# Side-chain choices in an antibody Fv against a bacterial glutaredoxin domain-containing protein

Target sequence: MAETAILYRMVLPDHTCPFGVRAKAMLESAGFDVDDRILRTRDEVEALEQQLGVETTPQIFIDGERIGGSDALERYLASVG

Starting Fv: VH: QVQLVQSGAEVKKPGASVKVSCKGSGYRFKVFFMHWVRQAPGQRLEWIGEIFVGKGETKYNQKFKGRVTLTVDISASTAYMELSSLRSEDTAVYYCAREGVTIALDIWGQGTLVTVSS VL: DVVMTQSPLSLPVTPGEPASISCRSSQSLKYGHGGDGLNWYLQKPGQSPQLLIYGASNRASGVPDRFSGSGSGTDFTLKISRVEAEDVGVYYCMQYKQDPWTFGQGTKVEIK

This is the structural model for those sequences.
Amino acid sequence: MAETAILYRMVLPDHTCPFGVRAKAMLESAGFDVDDRILRTRDEVEALEQQLGVETTPQIFIDGERIGGSDALERYLASVG
Amino acid sequence: QVQLVQSGAEVKKPGASVKVSCKGSGYRFKVFFMHWVRQAPGQRLEWIGEIFVGKGETKYNQKFKGRVTLTVDISASTAYMELSSLRSEDTAVYYCAREGVTIALDIWGQGTLVTVSS
Amino acid sequence: DVVMTQSPLSLPVTPGEPASISCRSSQSLKYGHGGDGLNWYLQKPGQSPQLLIYGASNRASGVPDRFSGSGSGTDFTLKISRVEAEDVGVYYCMQYKQDPWTFGQGTKVEIK
């Protein structure tokens, strides 16, 4: 019943990305079942970014459809519907 | 359109409490963070705290610890800030402001003037 | 607390001329992955603050391209390439890297 969101976000030994923390919290509050895919090294982050053709994290997919990064998620979550 | 509409101006005596409301419309209220910021006459903006609307989790500027309480009523799409033990230096315009994933206060309420005088 | 220091505090400008506002923080605002926790707001006379720039250099939706932000670490700049009458007001930088979130003193931009 709950829609599934895949969230790629960075948690490095010296820093946790605040945008990923916000994205997870907001997706959960919107009622998504969040598949939280934590990237723990810079190599993992770079590999994901290269694979997706992006330069930033977090990156979000909802029901298999690519939403994008923080700006795209914010617009998606702000919509009434 | 996205709006935050705050309750009207308040005049209070020292030692009283004030509760300011902030009603959100045009967006998914429970999904976003709500912040409160104040501005005393001629002074810079001052961050009071935040509440994650969906879970009611709060974080406060330590300067206000023990005197401020942030709450929400999700069914009414309304956030509240209550400030107790008011002093004359609490005279300020109080703003609510929405935060999104970009960690920016992108929508602000119109402000609520709270005047504390004997 | 992270102290944010703006200069100048008062900036009279002639319409059509550029304007530049400096913001310095007492601690680095840089995140480990490369972003900076610094936003710019404009408070026009009698209005609430409005977001101009987030993450040091990204224009908010609806903000004209004459506004640009730059800088990193502890030194940040807001530029207005050609000041218009509607740009008058007080500009604030704000850091969100460390709690509590703190604002600069403000820079009052006015037409001379």
């Amino acid at each position: 019943m709950a829609e599934t969101a895949i969230l790629y976000r960075m948690v490095l030994p010296d820093h946790t990305c605040p945008f990923g923390v916000r994205a997870k919290a907001m997706l959960e509050s919107a009622g998504f079942d969040v598949d939280d895919r934590i990237l723990r090294t810079r190599d993992e982050v770079e590999a994901l970014e290269q694979q997706l053709g992006v330069e930033t994290t977090p990156q979000i997919f909802i029901d298999g459809e690519r939403i994008g990064g923080s700006d795209a998620l914010e617009r998606y979550l702000a919509s009434v519907g | 359109q996205v709006q935050l509409v705050q309750s009207g101006a308040e005049v209070k005596k020292p030692g009283a409490s004030v509760k300011v409301s902030c009603k959100g419309s045009g967006y998914r209220f429970k999904v976003f963070f709500m912040h409160w910021v104040r501005q005393a006459p001629g002074q810079r903006l001052e961050w009071i705290g935040e509440i994650f609307v969906g879970k009611g989790e709060t974080k406060y500027n330590q300067k206000f610890k023990g005197r401020v309480t942030l709450t929400v009523d999700i069914s009414a799409s309304t956030a509240y800030m209550e400030l107790s033990s008011l002093r004359s230096e609490d005279t300020a315009v109080y703003y609510c402001a929405r935060e999104g994933v970009t960690i920016a206060l992108d929508i602000w309420g119109q402000g609520t003037l709270v005047t504390v005088s004997s | 607390d992270v102290v944010m220091t703006q200069s100048p505090l008062s900036l009279p400008v002639t319409p059509g001329e550029p304007a530049s506002i400096s913001c310095r923080s007492s601690q680095s605002l840089k995140y480990g992955h490369g972003g900076d926790g610094l936003n710019w707001y404009l408070q026009k006379p009698g209005q609430s603050p409005q977001l101009l720039i987030y993450g040091a250099s990204n224009r908010a939706s609806g903000v004209p391209d004459r506004f640009s932000g730059s800088g990193s670490g502890t030194d940040f700049t807001l530029k207005i390439s050609r000041v218009e009458a509607e740009d008058v007001g007080v500009y604030y930088c704000m850091q969100y890297k460390q709690d509590p979130w703190t604002f600069g003193q403000g820079t009052k931009v006015e037409i001379k």

The site on this bacterial glutaredoxin domain-containing protein was largely helical. One target helix presented the nonpolar P18, F19, M26 and A30 around the positively charged R22. A second supplied S70, the acidic D71 and E74, and L77. Another part of the site included R42, V45, E49 and the loop residue T57.

The structures and outcomes described here are predictions from a structural model, and none was verified by measurement. Binder residues are labelled VH (heavy chain) or VL (light chain) and numbered sequentially along each chain. Each round was compared with the working design, the best one up to that point.

## 1. VL G32E

The replacement VL G32E was made in CDR-L1, and the predicted outcome for binding was an improvement. The starting Fv had no reliably modelled position on the target, whereas the variant did. Its glutamate lay against target R42 and formed a salt bridge, which glycine cannot do. That attraction apparently outweighed the nearby negative charge of target D14. The variant became the working design.

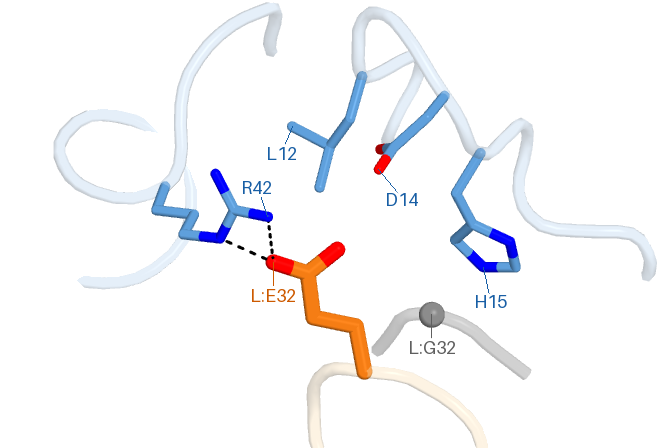
VL G32E is shown with the old residue in gray, the new side chain in orange, and target L12, D14, H15 and R42 in blue. Each close-up shows one of several predicted models, with close polar atoms joined by dashes; the text goes by what most predictions agree on, which may be fewer bonds.

## 2. VH V31L

Here VH V31L, in CDR-H1, lowered predicted binding. Valine had rested against target M26 and A30, but with leucine the Fv could not be placed with confidence. Leucine is also nonpolar but reaches farther and branches differently, so the problem was probably shape. Valine stayed.

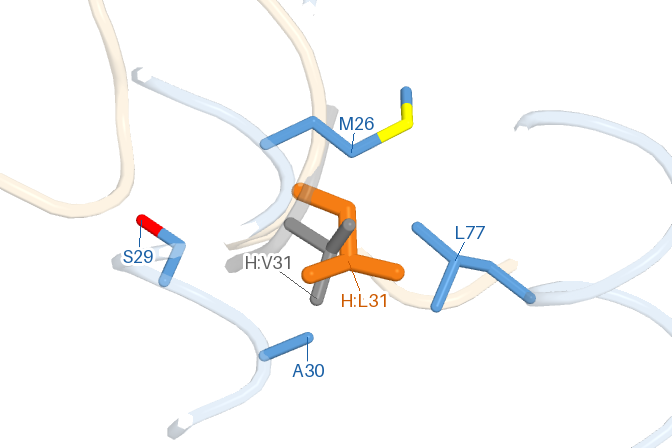
VH V31L is shown with target M26, S29, A30 and L77.

## 3. VH V31K

As a variant of the working design, VH V31K was predicted to be a much weaker binder. Valine's contacts with target M26 and A30 gave way to an uncertain arrangement of the complex. A long, charged lysine was probably a poor match for these nonpolar partners, since removing water from a charge is costly. It was not kept.

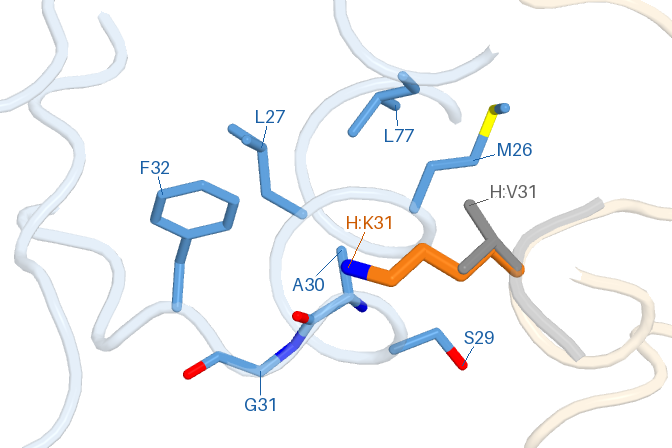
VH V31K is laid onto the earlier design's pose, with target residues including M26, S29, A30 and L77.

## 4. VH F33D and VL Y96A

With VH F33D and VL Y96A together, predicted binding suffered badly. In CDR-H1, VH F33 had touched target R22 and A25, while VL Y96 in CDR-L3 had met target F19. Without the two rings, no dependable binding geometry emerged. Aspartate can pair with arginine in principle, but any such benefit seemingly failed to offset the lost aromatic surface. The effects could not be separated, and both replacements were dropped.

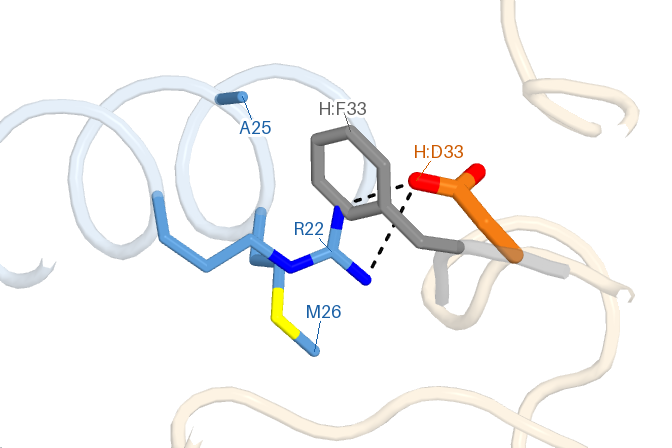
VH F33D is shown with target R22, A25 and M26.

## 5. VL Y31L

VL Y31L gave a worse binder in the prediction. This CDR-L1 tyrosine had lain across target H15, P18 and F19, and the leucine variant had no well-defined placement. All three target residues contain rings, which a flat aromatic face may cover better than a branched aliphatic group. Tyrosine was retained.

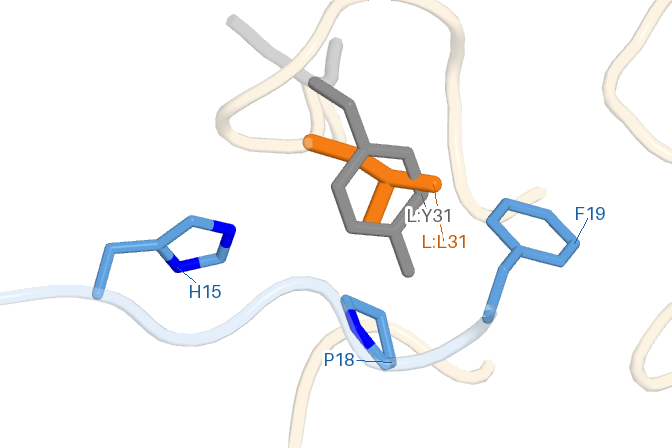
VL Y31L is shown with target H15, P18 and F19.

## 6. VH V31M

The binder received VH V31M, and the computed outcome was a large decline in binding. Where valine had fitted against target M26 and A30, no contacts could now be trusted. Methionine is flexible and uncharged, so the result suggested that extra length was a liability here even without lysine's charge. The working design was unchanged.

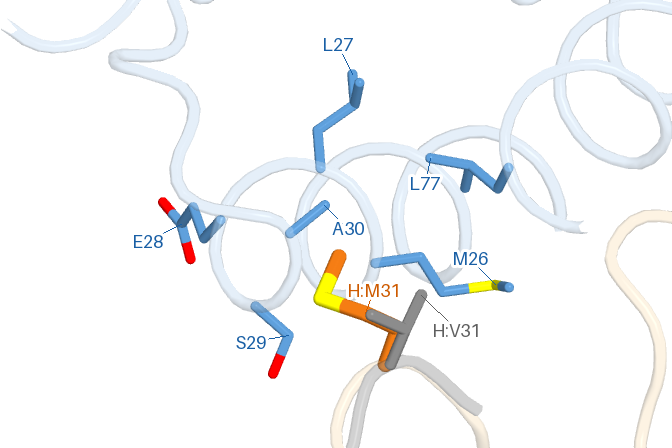
VH V31M is laid onto the earlier design's pose, with target residues including M26, S29, A30 and L77.

## 7. VH R28L and VH T102S

Here VH R28L and VH T102S together lowered expected binding. VH R28 in CDR-H1 had touched target A30 and hydrogen-bonded to its backbone. VH T102 in CDR-H3 had sat against target S70, D71 and E74, bonding to E74 through both backbone and side chain.

The variant's position on the target was uncertain. Leucine's side chain cannot hydrogen-bond, and serine keeps threonine's hydroxyl but lacks its methyl group, so either loss could have mattered. Neither replacement was carried forward.

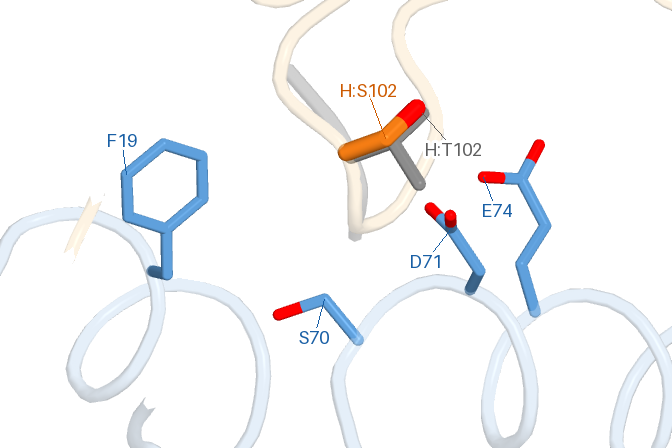
VH T102S is shown with target F19, S70, D71 and E74.

## 8. VH V101I

As a variant of the working design, VH V101I was modelled as a weaker binder. This CDR-H3 valine had sat between two target helices, touching A23 and M26 on one and S70, L73 and E74 on the other, with its backbone bonded to E74. Isoleucine left the complex poorly defined. It adds only one carbon, which suggested that there was little spare room. It was set aside.

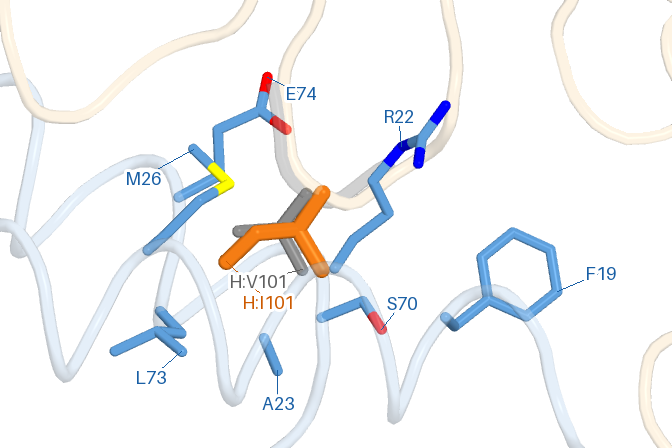
VH V101I is shown with target residues including A23, M26, S70, L73 and E74.

## 9. VH G26A

With VH G26A, predicted binding was essentially unaffected. Neither glycine nor alanine at this CDR-H1 position made lasting contact with the target. Elsewhere, VH F32 gained contact with target L77, while packing was lost between VH R28 and target A30, VH F33 and target A25, and VH E99 and target R22. These shifts brought no clear advantage, and glycine stayed.

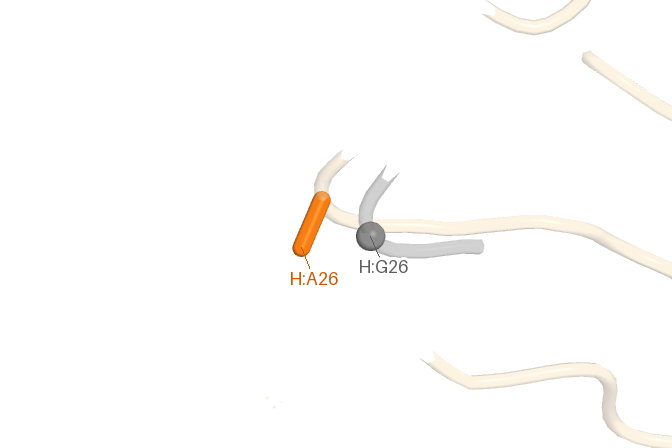
VH G26A is shown with no target residue close enough to be drawn.

## 10. VH F32L and VL Y54W

VH F32L with VL Y54W made a worse predicted binder. VH F32 in CDR-H1 had leaned on target M26, and the framework residue VL Y54 had touched and hydrogen-bonded to target D71. The variant lacked a convincing placement. Leucine removed an aromatic partner for methionine, while tryptophan added bulk and removed a hydroxyl suited to aspartate. Either could have been responsible, and both were discarded.

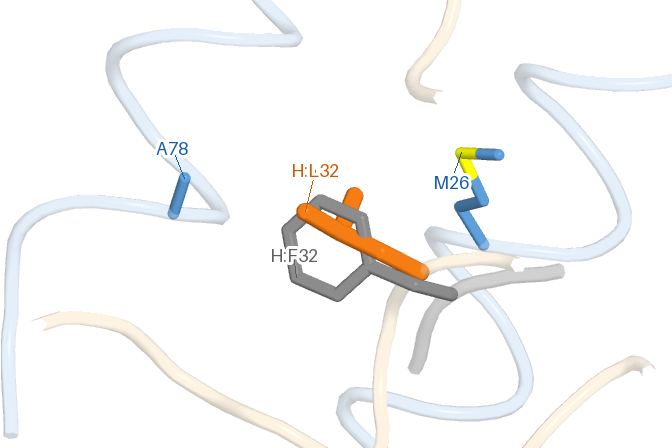
VH F32L is shown with target M26 and A78.

## 11. VL Y31F

The replacement VL Y31F was made, and the predicted outcome was no appreciable change in binding. Phenylalanine kept tyrosine's contacts with target P18 and F19 but not H15, and VL H33 lost contact with target V45. Set beside the leucine variant, this suggested that the ring mattered more than the hydroxyl. The working design kept tyrosine.

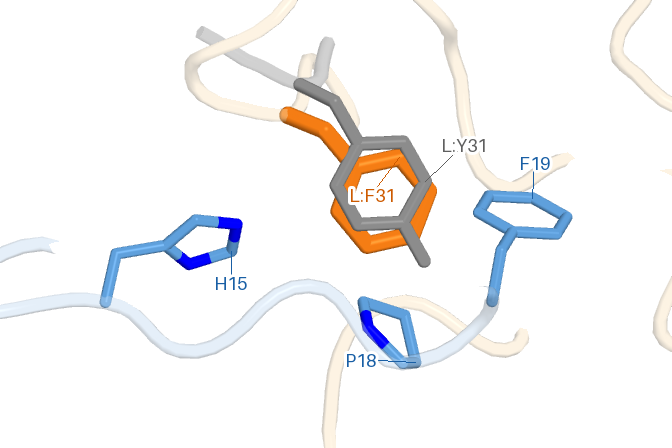
VL Y31F is shown with target H15, P18 and F19.

## 12. VH V31F

Here VH V31F sharply lowered predicted binding. With a large ring replacing the valine that had met target M26 and A30, the Fv had no reliable orientation. Leucine, lysine, methionine and phenylalanine differ chemically, but all are larger than valine and lack its branch next to the backbone. A preference for a compact shape was the simplest inference, and valine remained.

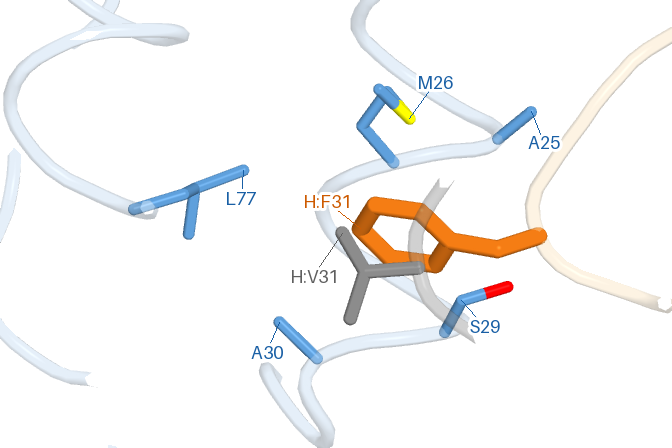
VH V31F is shown with target A25, M26, S29, A30 and L77.

## 13. VH V101S

As a variant of the working design, VH V101S was predicted to be a stronger binder. Serine gave up valine's packing against target A23, L73 and E74, but still touched M26 and S70 and kept its backbone bond to E74. It also added hydrogen bonds to the target backbone at S70 and E74. Elsewhere, VH R28 lost packing against target A30, as did VH F33 against target A25.

Together with the isoleucine result, this pointed to a tight space where a small hydrogen-bonding group was worth more than nonpolar bulk. Serine entered the working design.

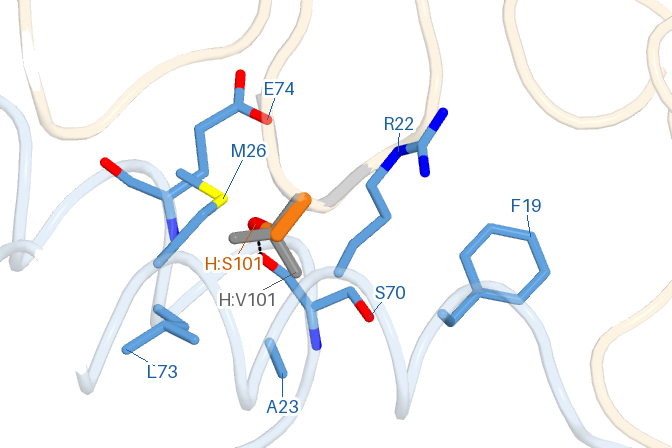
VH V101S is shown with target residues including A23, M26, S70, L73 and E74.

## 14. VH I103L and VL G35P

With VH I103L and VL G35P together, computed binding improved greatly. In CDR-H3, leucine met target P18, F19 and R22, just as isoleucine had. In CDR-L1, proline reached target F19, whereas glycine had made no persistent contact. VL H33 also gained a backbone-to-backbone hydrogen bond with target T57, while VH S101 lost contact with target M26.

Proline may have stiffened its loop in a useful shape, and leucine may have fitted more comfortably, but neither was tested alone. Both were carried forward.

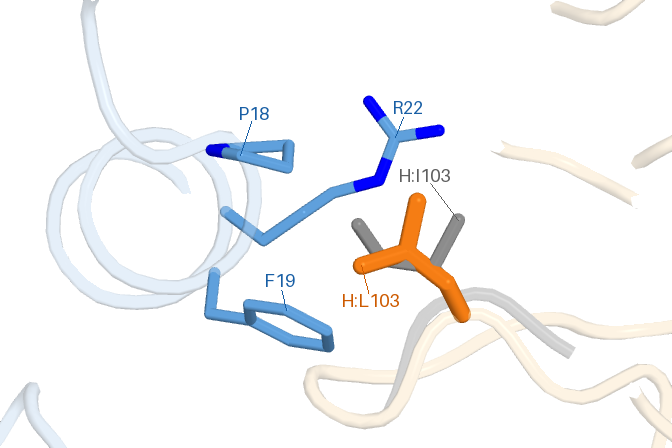
VH I103L is shown with target P18, F19 and R22.

## 15. VL E32D

VL E32D gave a far worse binder in the model. Glutamate had formed a salt bridge with target R42, whereas aspartate touched target L12 and sat near the like-charged D14. The backbone bond between VL H33 and target T57 disappeared, as did contacts of VL Y31 with target F19 and VH F32 with target L77. Being one carbon shorter, aspartate probably met repulsion without reaching the compensating arginine. Glutamate was retained.

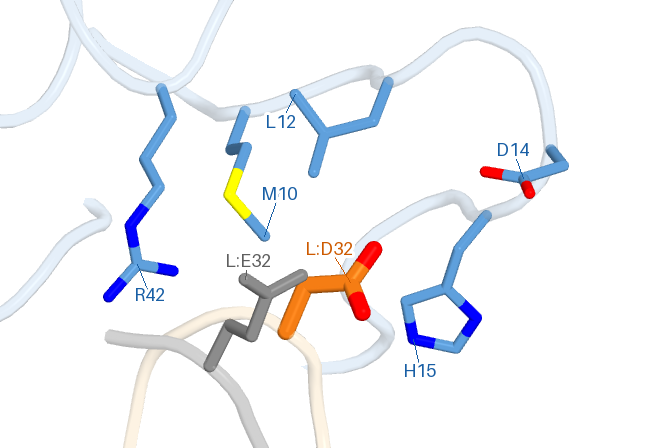
VL E32D is shown with target M10, L12, D14, H15 and R42.

## 16. VH E99S

The replacement VH E99S was made in CDR-H3, and the predicted outcome for binding was an improvement. Glutamate had lain against target R22 in a salt bridge, and serine made a hydrogen bond to it instead. VH V31 gained contact with target S29, and VH F33 with target M26. Meanwhile, VH S101 lost a bond from its own backbone to target S70 and another to the backbone of target E74.

These contacts did not fully explain why giving up a salt bridge helped. Possibly the smaller residue let neighbouring side chains settle closer to the helix. The replacement was kept.

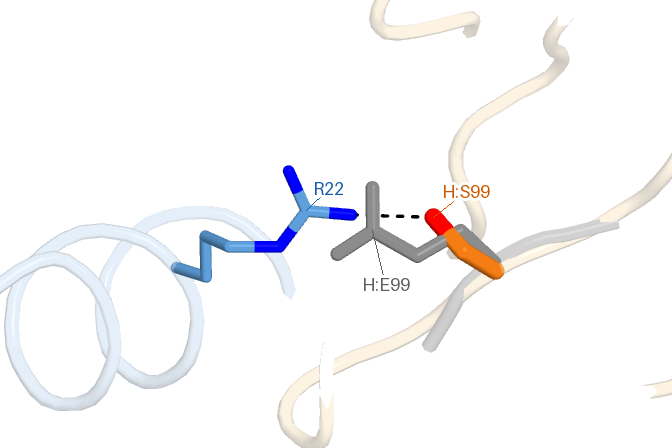
VH E99S is shown with target R22.

## The resulting design and the target's preferences

The best design overall came from round 16 and combined VH E99S, V101S and I103L with VL G32E and G35P. It had a confidently modelled interface and was predicted to bind far better than the start.

Final Fv: VH: QVQLVQSGAEVKKPGASVKVSCKGSGYRFKVFFMHWVRQAPGQRLEWIGEIFVGKGETKYNQKFKGRVTLTVDISASTAYMELSSLRSEDTAVYYCARSGSTLALDIWGQGTLVTVSS VL: DVVMTQSPLSLPVTPGEPASISCRSSQSLKYEHGPDGLNWYLQKPGQSPQLLIYGASNRASGVPDRFSGSGSGTDFTLKISRVEAEDVGVYYCMQYKQDPWTFGQGTKVEIK

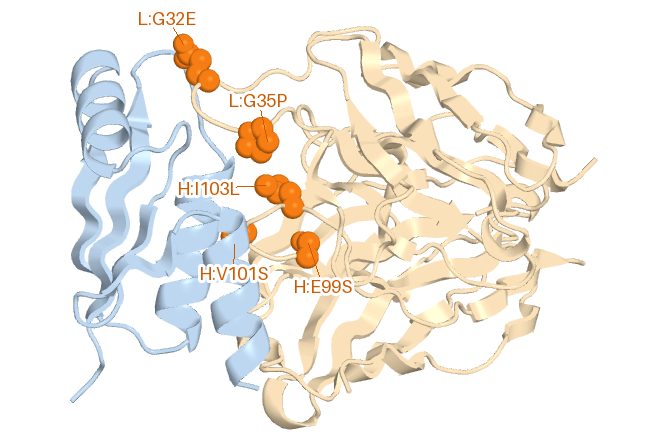
The whole final complex is shown with the target in pale blue, the binder in pale orange, and side chains that differ from the start as orange spheres.

In CDR-H3, the predictions favored small hydrogen-bonding side chains at VH 99, facing target R22, and VH 101, facing target S70 and E74. VH E50 supplied a salt bridge to target R22, and VH K55 one to target E28, though neither binder position was varied. VH T102 and VL Y54 offered hydroxyls to target E74 and D71, respectively. At VL 32, the preference was for an acid long enough to reach target R42.

The favored designs also covered the target's nonpolar patches. Target P18 and F19 suited an aromatic ring at VL 31, with VH L103, VL P35 and VL Y96 also gathered around F19. Target M26 was covered by a compact valine at VH 31 and the rings of VH F32 and F33. Within these patches, only VL 31 and VH 31 were tested singly, so the evidence was firmest there.

The predictions argued against enlarging VH 31 or VH 101, shortening the acid at VL 32, and stripping aromatic rings from the interface.